The target is ribosome-binding factor A from Clostridia.

Target sequence: MSKYRRGRINDAVAEELGVALREVREPKVQDNFISITRAEVAPDLKYATVWFSCMGDTKEALAGLTKCTGMLRHHLAVTLNLRITPELHFVKDGSIEHGAHIAELLEKISKSETPAKQDGEGDNGHA

Starting antibody Fv, numbered sequentially along each chain: VH: EVQLVQSGAEVKKPGASVKVSCKASGYTFTDDSIHWVRQAPGQGLEWMGRISPDSGVTNYAQKFQGRVTMTRDTSISTAYMELSRLRSDDTAVYYCARYYLDYWGQGTLVTVSS VL: QSVLTQPPSVSEAPRQRVTISCSGSSSNIGAKHVHWYQQLPGKAPKLLIYYNDDRAAGVSDRFSGSKSGTSASLAISGLQSEDEADYYCAANDMSLYEPVFGGGTKLTVL

Predicted complex (target, then binder):
Amino acid sequence: MSKYRRGRINDAVAEELGVALREVREPKVQDNFISITRAEVAPDLKYATVWFSCMGDTKEALAGLTKCTGMLRHHLAVTLNLRITPELHFVKDGSIEHGAHIAELLEKISKSETPAKQDGEGDNGHA
Amino acid sequence: EVQLVQSGAEVKKPGASVKVSCKASGYTFTDDSIHWVRQAPGQGLEWMGRISPDSGVTNYAQKFQGRVTMTRDTSISTAYMELSRLRSDDTAVYYCARYYLDYWGQGTLVTVSS
Amino acid sequence: QSVLTQPPSVSEAPRQRVTISCSGSSSNIGAKHVHWYQQLPGKAPKLLIYYNDDRAAGVSDRFSGSKSGTSASLAISGLQSEDEADYYCAANDMSLYEPVFGGGTKLTVL
Repeated sequence: MSKYRRGRINDAVAEELGVALREVREPKVQDNFISITRAEVAPDLKYATVWFSCMGDTKEALAGLTKCTGMLRHHLAVTLNLRITPELHFVKDGSIEHGAHIAELLEKISKSETPAKQDGEGDNGHA
Repeated sequence: EVQLVQSGAEVKKPGASVKVSCKASGYTFTDDSIHWVRQAPGQGLEWMGRISPDSGVTNYAQKFQGRVTMTRDTSISTAYMELSRLRSDDTAVYYCARYYLDYWGQGTLVTVSS
Repeated sequence: QSVLTQPPSVSEAPRQRVTISCSGSSSNIGAKHVHWYQQLPGKAPKLLIYYNDDRAAGVSDRFSGSKSGTSASLAISGLQSEDEADYYCAANDMSLYEPVFGGGTKLTVL
């Protein structure tokens, strides 16, 4: 614990998960070419949110990562010498998707500037 | 007893398109990716791409990007590979295979000749 | 040219042992796992070894795989005439973001 400040533990977790993913014997992980983009570890080390990107199917990649959490947590425990090894919660890094969602919202805003009536119905079109 | 059964042989002219089907049975079709691999006569194996049947997401080999389209119909557990703008060096046996490439279809010969 | 390099052919006597090599680079075998396929004449390929050294279901323990650095090997012991086939290695490639194959090795049992 004293060996790592909070910001440095986030980077260390992200880096070591990236290393561990190379050895994973799971096709849903290997065939989607997953990259770990960042991590946020809770101050008490009980939980970590881990963002990933992939060159394949996000749903398949997430299923594969979830199946491998035991092996990945073991790798973290061994390599980072943590007093507690966090539970891992994988999330798609949605940088491009966030941009598309923002563009969708801006489009709805521009439509609301026309005389089109919207009777309290939340037409967000994204769900 | 996983089975992948492909459509029959086809003869095409240069510039045409071909669509090969691959019907899966013996497992839950949406659980596993379907890959497409071809083999020209007397040559080795060449990966063309894959599709995740649940989501429909595809990955295509760089060589075939822009000419290949992979689709599926989950209601009949069938994957499809379409190759357009055919040329004589596209003559090959086209295989579908399940993830790991552990179960393969019987192959579909596509002959491209004028 | 295939991305992974295999000898075009190997031969050995019955009941002996043969190895088939597969040479790659740091972007494929050096970073990823190797799989091996058997293709009998006129048949579709069949998975033998996946993830370097795991045998597929129903594959005899006469077949074994290994990997070191950027190279991999398939070993076949107790050779039988039914082992005559083409053998392919494959691995994912991190620079292409696709699986790549070796050119294949024809095994002859004399």

All structures and binding outcomes here are computed predictions, and none comes from an assay.

The first mutant, light-chain Y51H, left predicted affinity about the same, so the parent sequence stayed. In CDR-L2, histidine still lay against target R25 but lacked tyrosine's backbone hydrogen bond to it. The pose shifted, and light-chain H33 lost its bond to the target R22 backbone. Those bonds apparently mattered little.

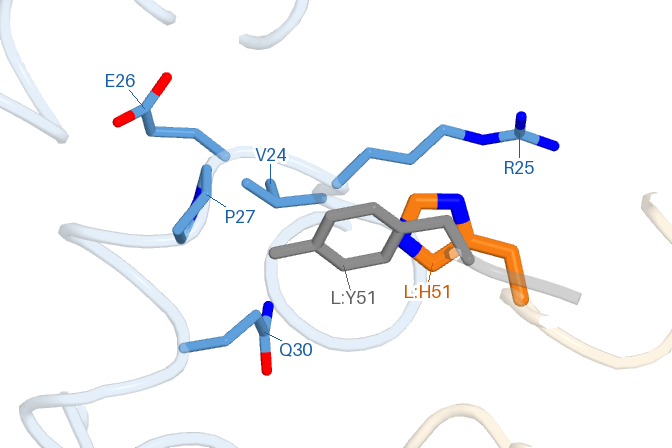
Light-chain Y51H near target R25 and Q30, with the old side chain gray, the new one orange and target residues blue. Only one of the repeated predictions is pictured each time, with dashes for its possible hydrogen bonds; a bond that most other predictions lack is treated as absent in the text.

Heavy-chain S52L with light-chain Y51E was far less likely to bind, by the model, and was dropped. The serine, in CDR-H2, had hydrogen-bonded to target D57, which leucine's side chain cannot do, and glutamate removed the ring beside target R25. No reliable pose emerged to show which loss mattered.

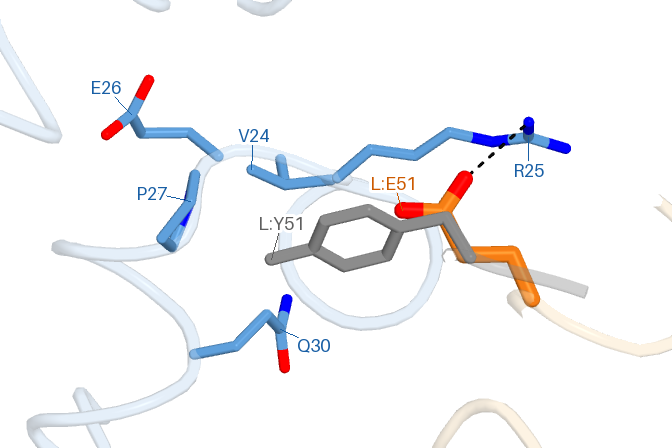
Light-chain Y51E near target R25, E26 and P27.

Heavy-chain S33K plus light-chain Y97S was expected to hurt and was set aside. In CDR-H1, lysine replaced serine's hydrogen bond to target E60 with a salt bridge and also bonded to target N32. Heavy-chain R50 lost those same partners, suggesting that the two cations competed. In CDR-L3, serine still touched target F33 and M55, though it offers less surface than tyrosine.

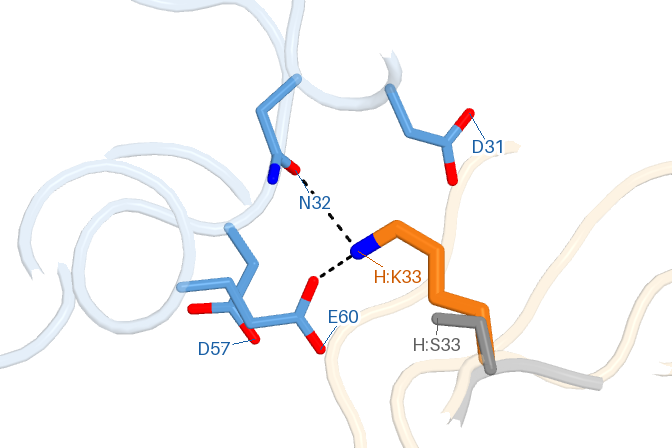
Heavy-chain S33K near target N32 and E60, with the old binder overlaid on the new pose.

Predicted affinity fell with light-chain D54F, which was not kept. This CDR-L2 aspartate had formed a salt bridge with target R25, whereas phenylalanine only rested against it. The arginine seems to prefer an opposite charge here.

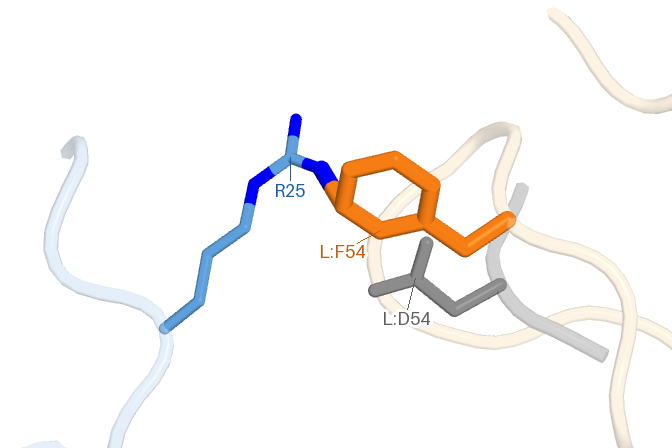
Light-chain D54F beside target R25.

With heavy-chain N59M, predicted affinity rose, and this mutant became the parent sequence. The CDR-H2 asparagine had hydrogen-bonded to the target M55 backbone. Methionine instead settled against target F33 and G56, and covering that nonpolar surface probably outweighed the lost bond.

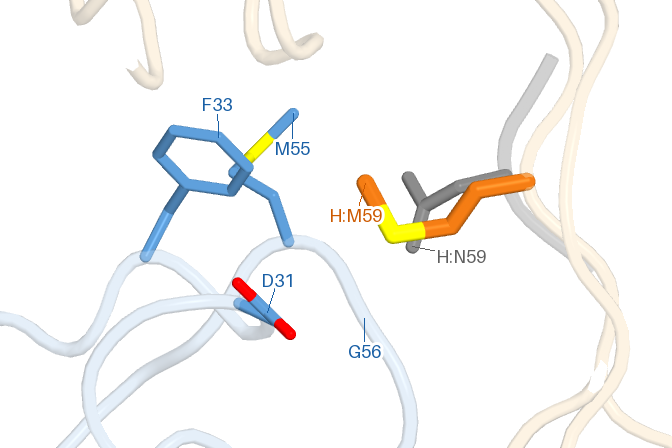
Heavy-chain N59M near target F33, M55 and G56.

Light-chain K32P, D53N and N92H together were expected to hurt, and none was retained. In CDR-L1, proline touched target R22 but gave up lysine's hydrogen bond to target Q30. In CDR-L2, neutral asparagine lost the salt bridge to target R25. In CDR-L3, histidine kept contact with target D31 and F33 but lost the bond to the Q30 backbone. New bonds elsewhere apparently did not make up for the losses.

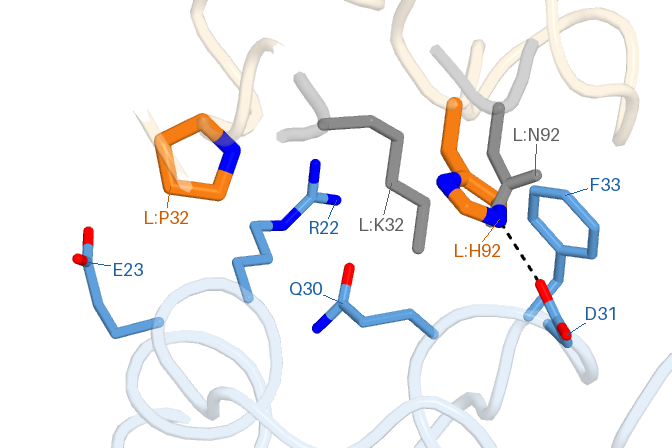
Light-chain N92H and K32P near target R22, Q30, D31 and F33.

Heavy-chain S55H made binding less likely, by the model, so the serine stayed. Its hydroxyl, in CDR-H2, had bonded to target D57, while histidine leaned against target K59 instead. A small donor probably fits that carboxylate better.

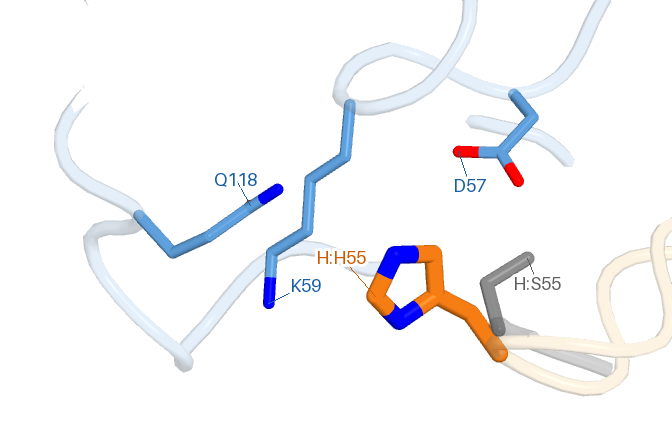
Heavy-chain S55H near target D57 and K59, with the old binder overlaid on the new pose.

Heavy-chain M59N with light-chain H33F and P99L raised predicted affinity, giving a new parent sequence. Asparagine regained its bond to the target M55 backbone. In CDR-L1, phenylalanine traded histidine's bond to the target R22 backbone for broader packing across target R22, E23, V24, R25 and Q30. Light-chain position 99, in CDR-L3, made no lasting target contact either way. The wider packing may have offset three heavy-chain hydrogen bonds lost elsewhere, but no swap was tested alone.

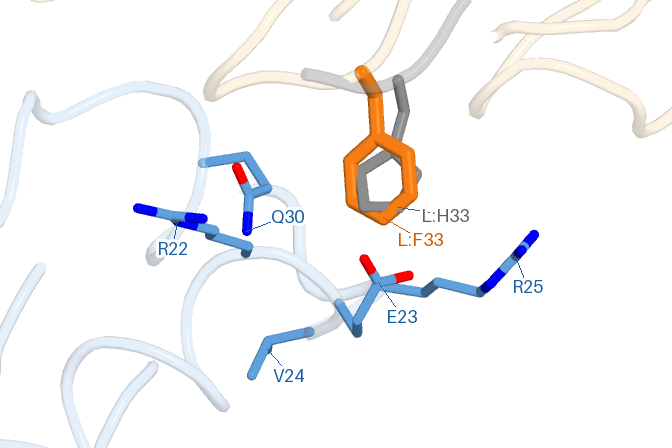
Light-chain H33F near target R22 through R25 and Q30.

Predicted affinity fell sharply with light-chain K32R and F33H, and both were discarded. Arginine bonded to the target I34 backbone in place of Q30. Histidine bonded to the backbone of target R22 and V24 but packed only against E23, and light-chain D53 lost its salt bridge to target R25. Extra backbone bonds seemed a poor substitute, though the two swaps cannot be separated.

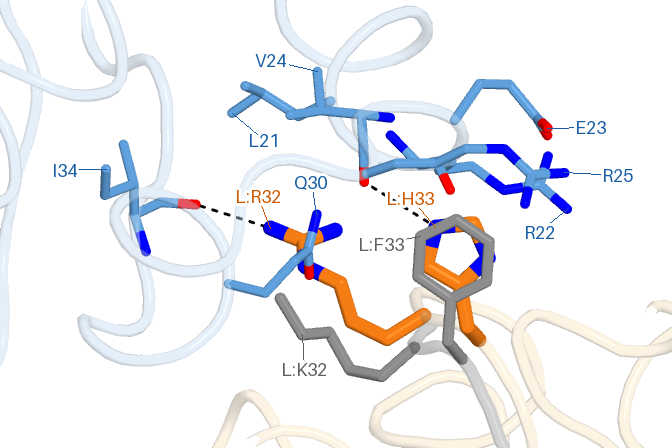
Light-chain F33H and K32R near target R22, V24, Q30 and I34.

The mutant with heavy-chain S33T and S52P and light-chain E98D was less likely to bind, by the model, and went no further. Threonine gained a hydrogen bond to target E60, but proline lost serine's bonds to both target D57 and E60, a plausible cost. The CDR-L3 acid only grazed target F33 in either form. The pose also shifted, breaking heavy-chain N59's bond to target M55.

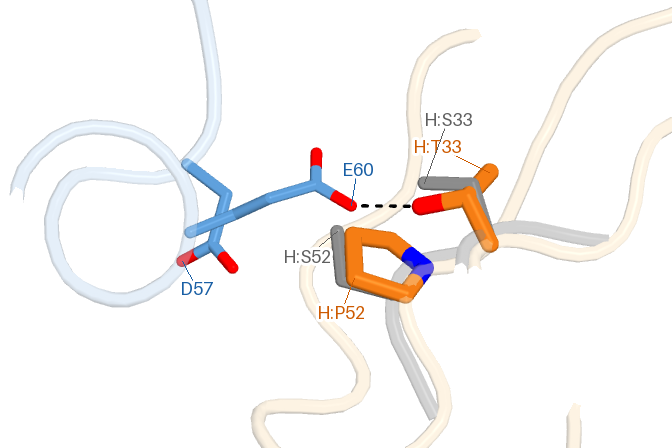
Heavy-chain S52P and S33T near target D57 and E60, with the old binder overlaid on the new pose.

Heavy-chain R50H was expected to hurt badly and was rejected. This CDR-H2 arginine had bonded to the target D31 backbone and N32 and formed a salt bridge with E60. The mutant had no dependable pose, perhaps because histidine is shorter and mostly uncharged.

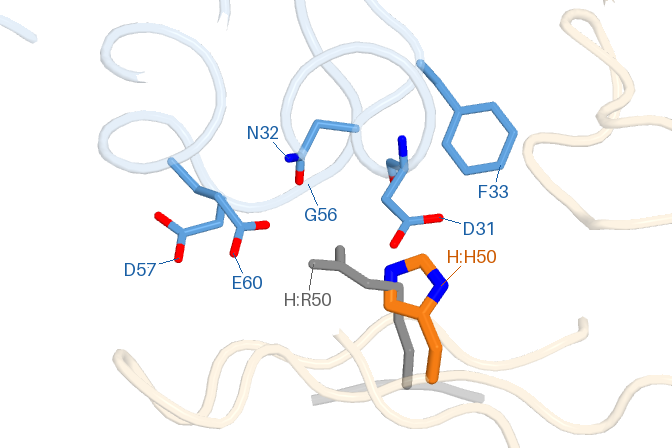
Heavy-chain R50H near target D31, N32 and E60.

Heavy-chain R50K with Y99L was expected to help, and the pair entered the parent sequence. Lysine kept only the bond to the target D31 backbone. In CDR-H3, leucine sat against target P27, as tyrosine had. These contacts alone do not explain the gain.

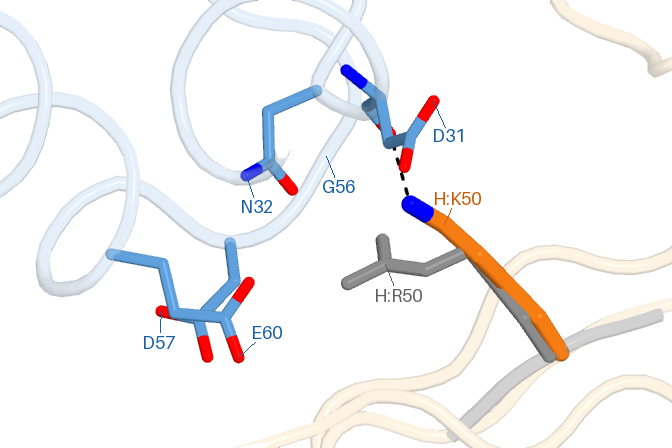
Heavy-chain R50K near target D31, N32 and E60.

Reverting with heavy-chain K50R made little difference to predicted affinity, so lysine remained. Arginine recovered its links to target N32 and E60, while heavy-chain S52 lost its bond to E60. Since either cation served, the previous gain probably came from heavy-chain Y99L, whose aliphatic side chain may fit the target's proline better.

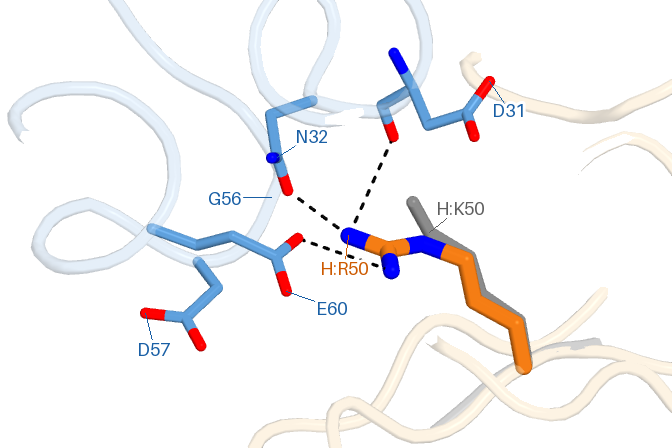
Heavy-chain K50R near target D31, N32 and E60.

Heavy-chain N59W with light-chain F33M lowered predicted affinity, leaving the parent sequence in place. Tryptophan exchanged the target M55 backbone bond for packing against M55, N124 and G125. Methionine lacked the ring's contacts with target R22 and V24, and light-chain K32 lost its bond to the target Q30 backbone. Either swap could have been responsible.

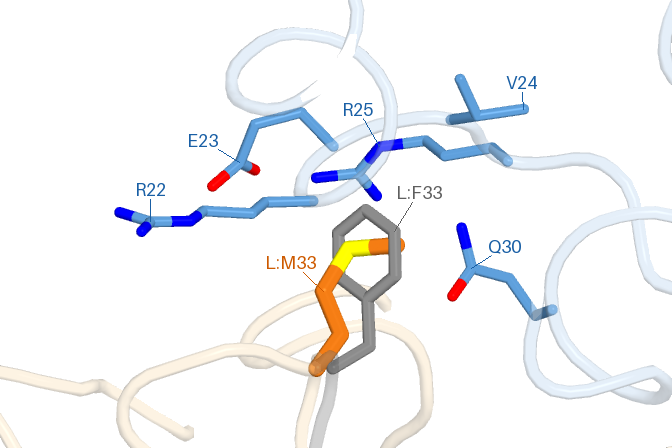
Light-chain F33M near target R22 through R25 and Q30, with the old binder overlaid on the new pose.

Light-chain K32Y and Y97P made binding much less likely, by the model, and were not adopted. Tyrosine lay against target F33 instead of making lysine's two bonds to target Q30. Proline kept target F33 but lost M55, as did heavy-chain N59. Loosening both sites at once may explain the large drop.

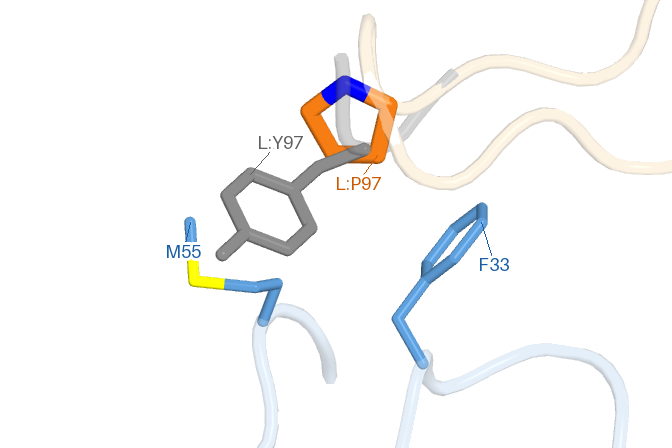
Light-chain Y97P near target F33 and M55.

The best design overall carried heavy-chain R50K and Y99L with light-chain H33F and P99L. It had a confidently modelled interface and far higher predicted affinity than the start.

Final sequence: VH: EVQLVQSGAEVKKPGASVKVSCKASGYTFTDDSIHWVRQAPGQGLEWMGKISPDSGVTNYAQKFQGRVTMTRDTSISTAYMELSRLRSDDTAVYYCARLYLDYWGQGTLVTVSS VL: QSVLTQPPSVSEAPRQRVTISCSGSSSNIGAKFVHWYQQLPGKAPKLLIYYNDDRAAGVSDRFSGSKSGTSASLAISGLQSEDEADYYCAANDMSLYELVFGGGTKLTVL

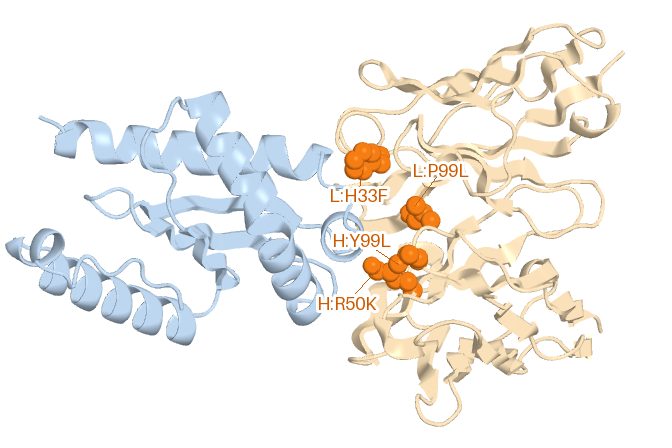
The whole final complex, with the target pale blue, the binder pale orange and side chains that differ from the start as orange spheres.

For this target, the predictions favor nonpolar packing alongside well-placed polar side chains. On the light chain, that means phenylalanine at 33 across target R22 through R25, aspartates at 53 and 54 for target R25, lysine at 32 and asparagine at 92 for target Q30, and tyrosine at 97 over target F33 and M55. Of these, only position 54 was tested alone.

On the heavy chain, they favor a long cation at 50 near target D31, small hydroxyls at 52 and 55 for target D57, and leucine at 99 beside Y100 against target P27. Position 59 can take asparagine, although methionine did better when compared directly. They argue against histidine at heavy-chain 50 or 55 and against removing the acids around target R25. With less certainty, they also disfavor a second cation near target E60, prolines at contact positions, and giving up the light-chain K32 bonds to target Q30.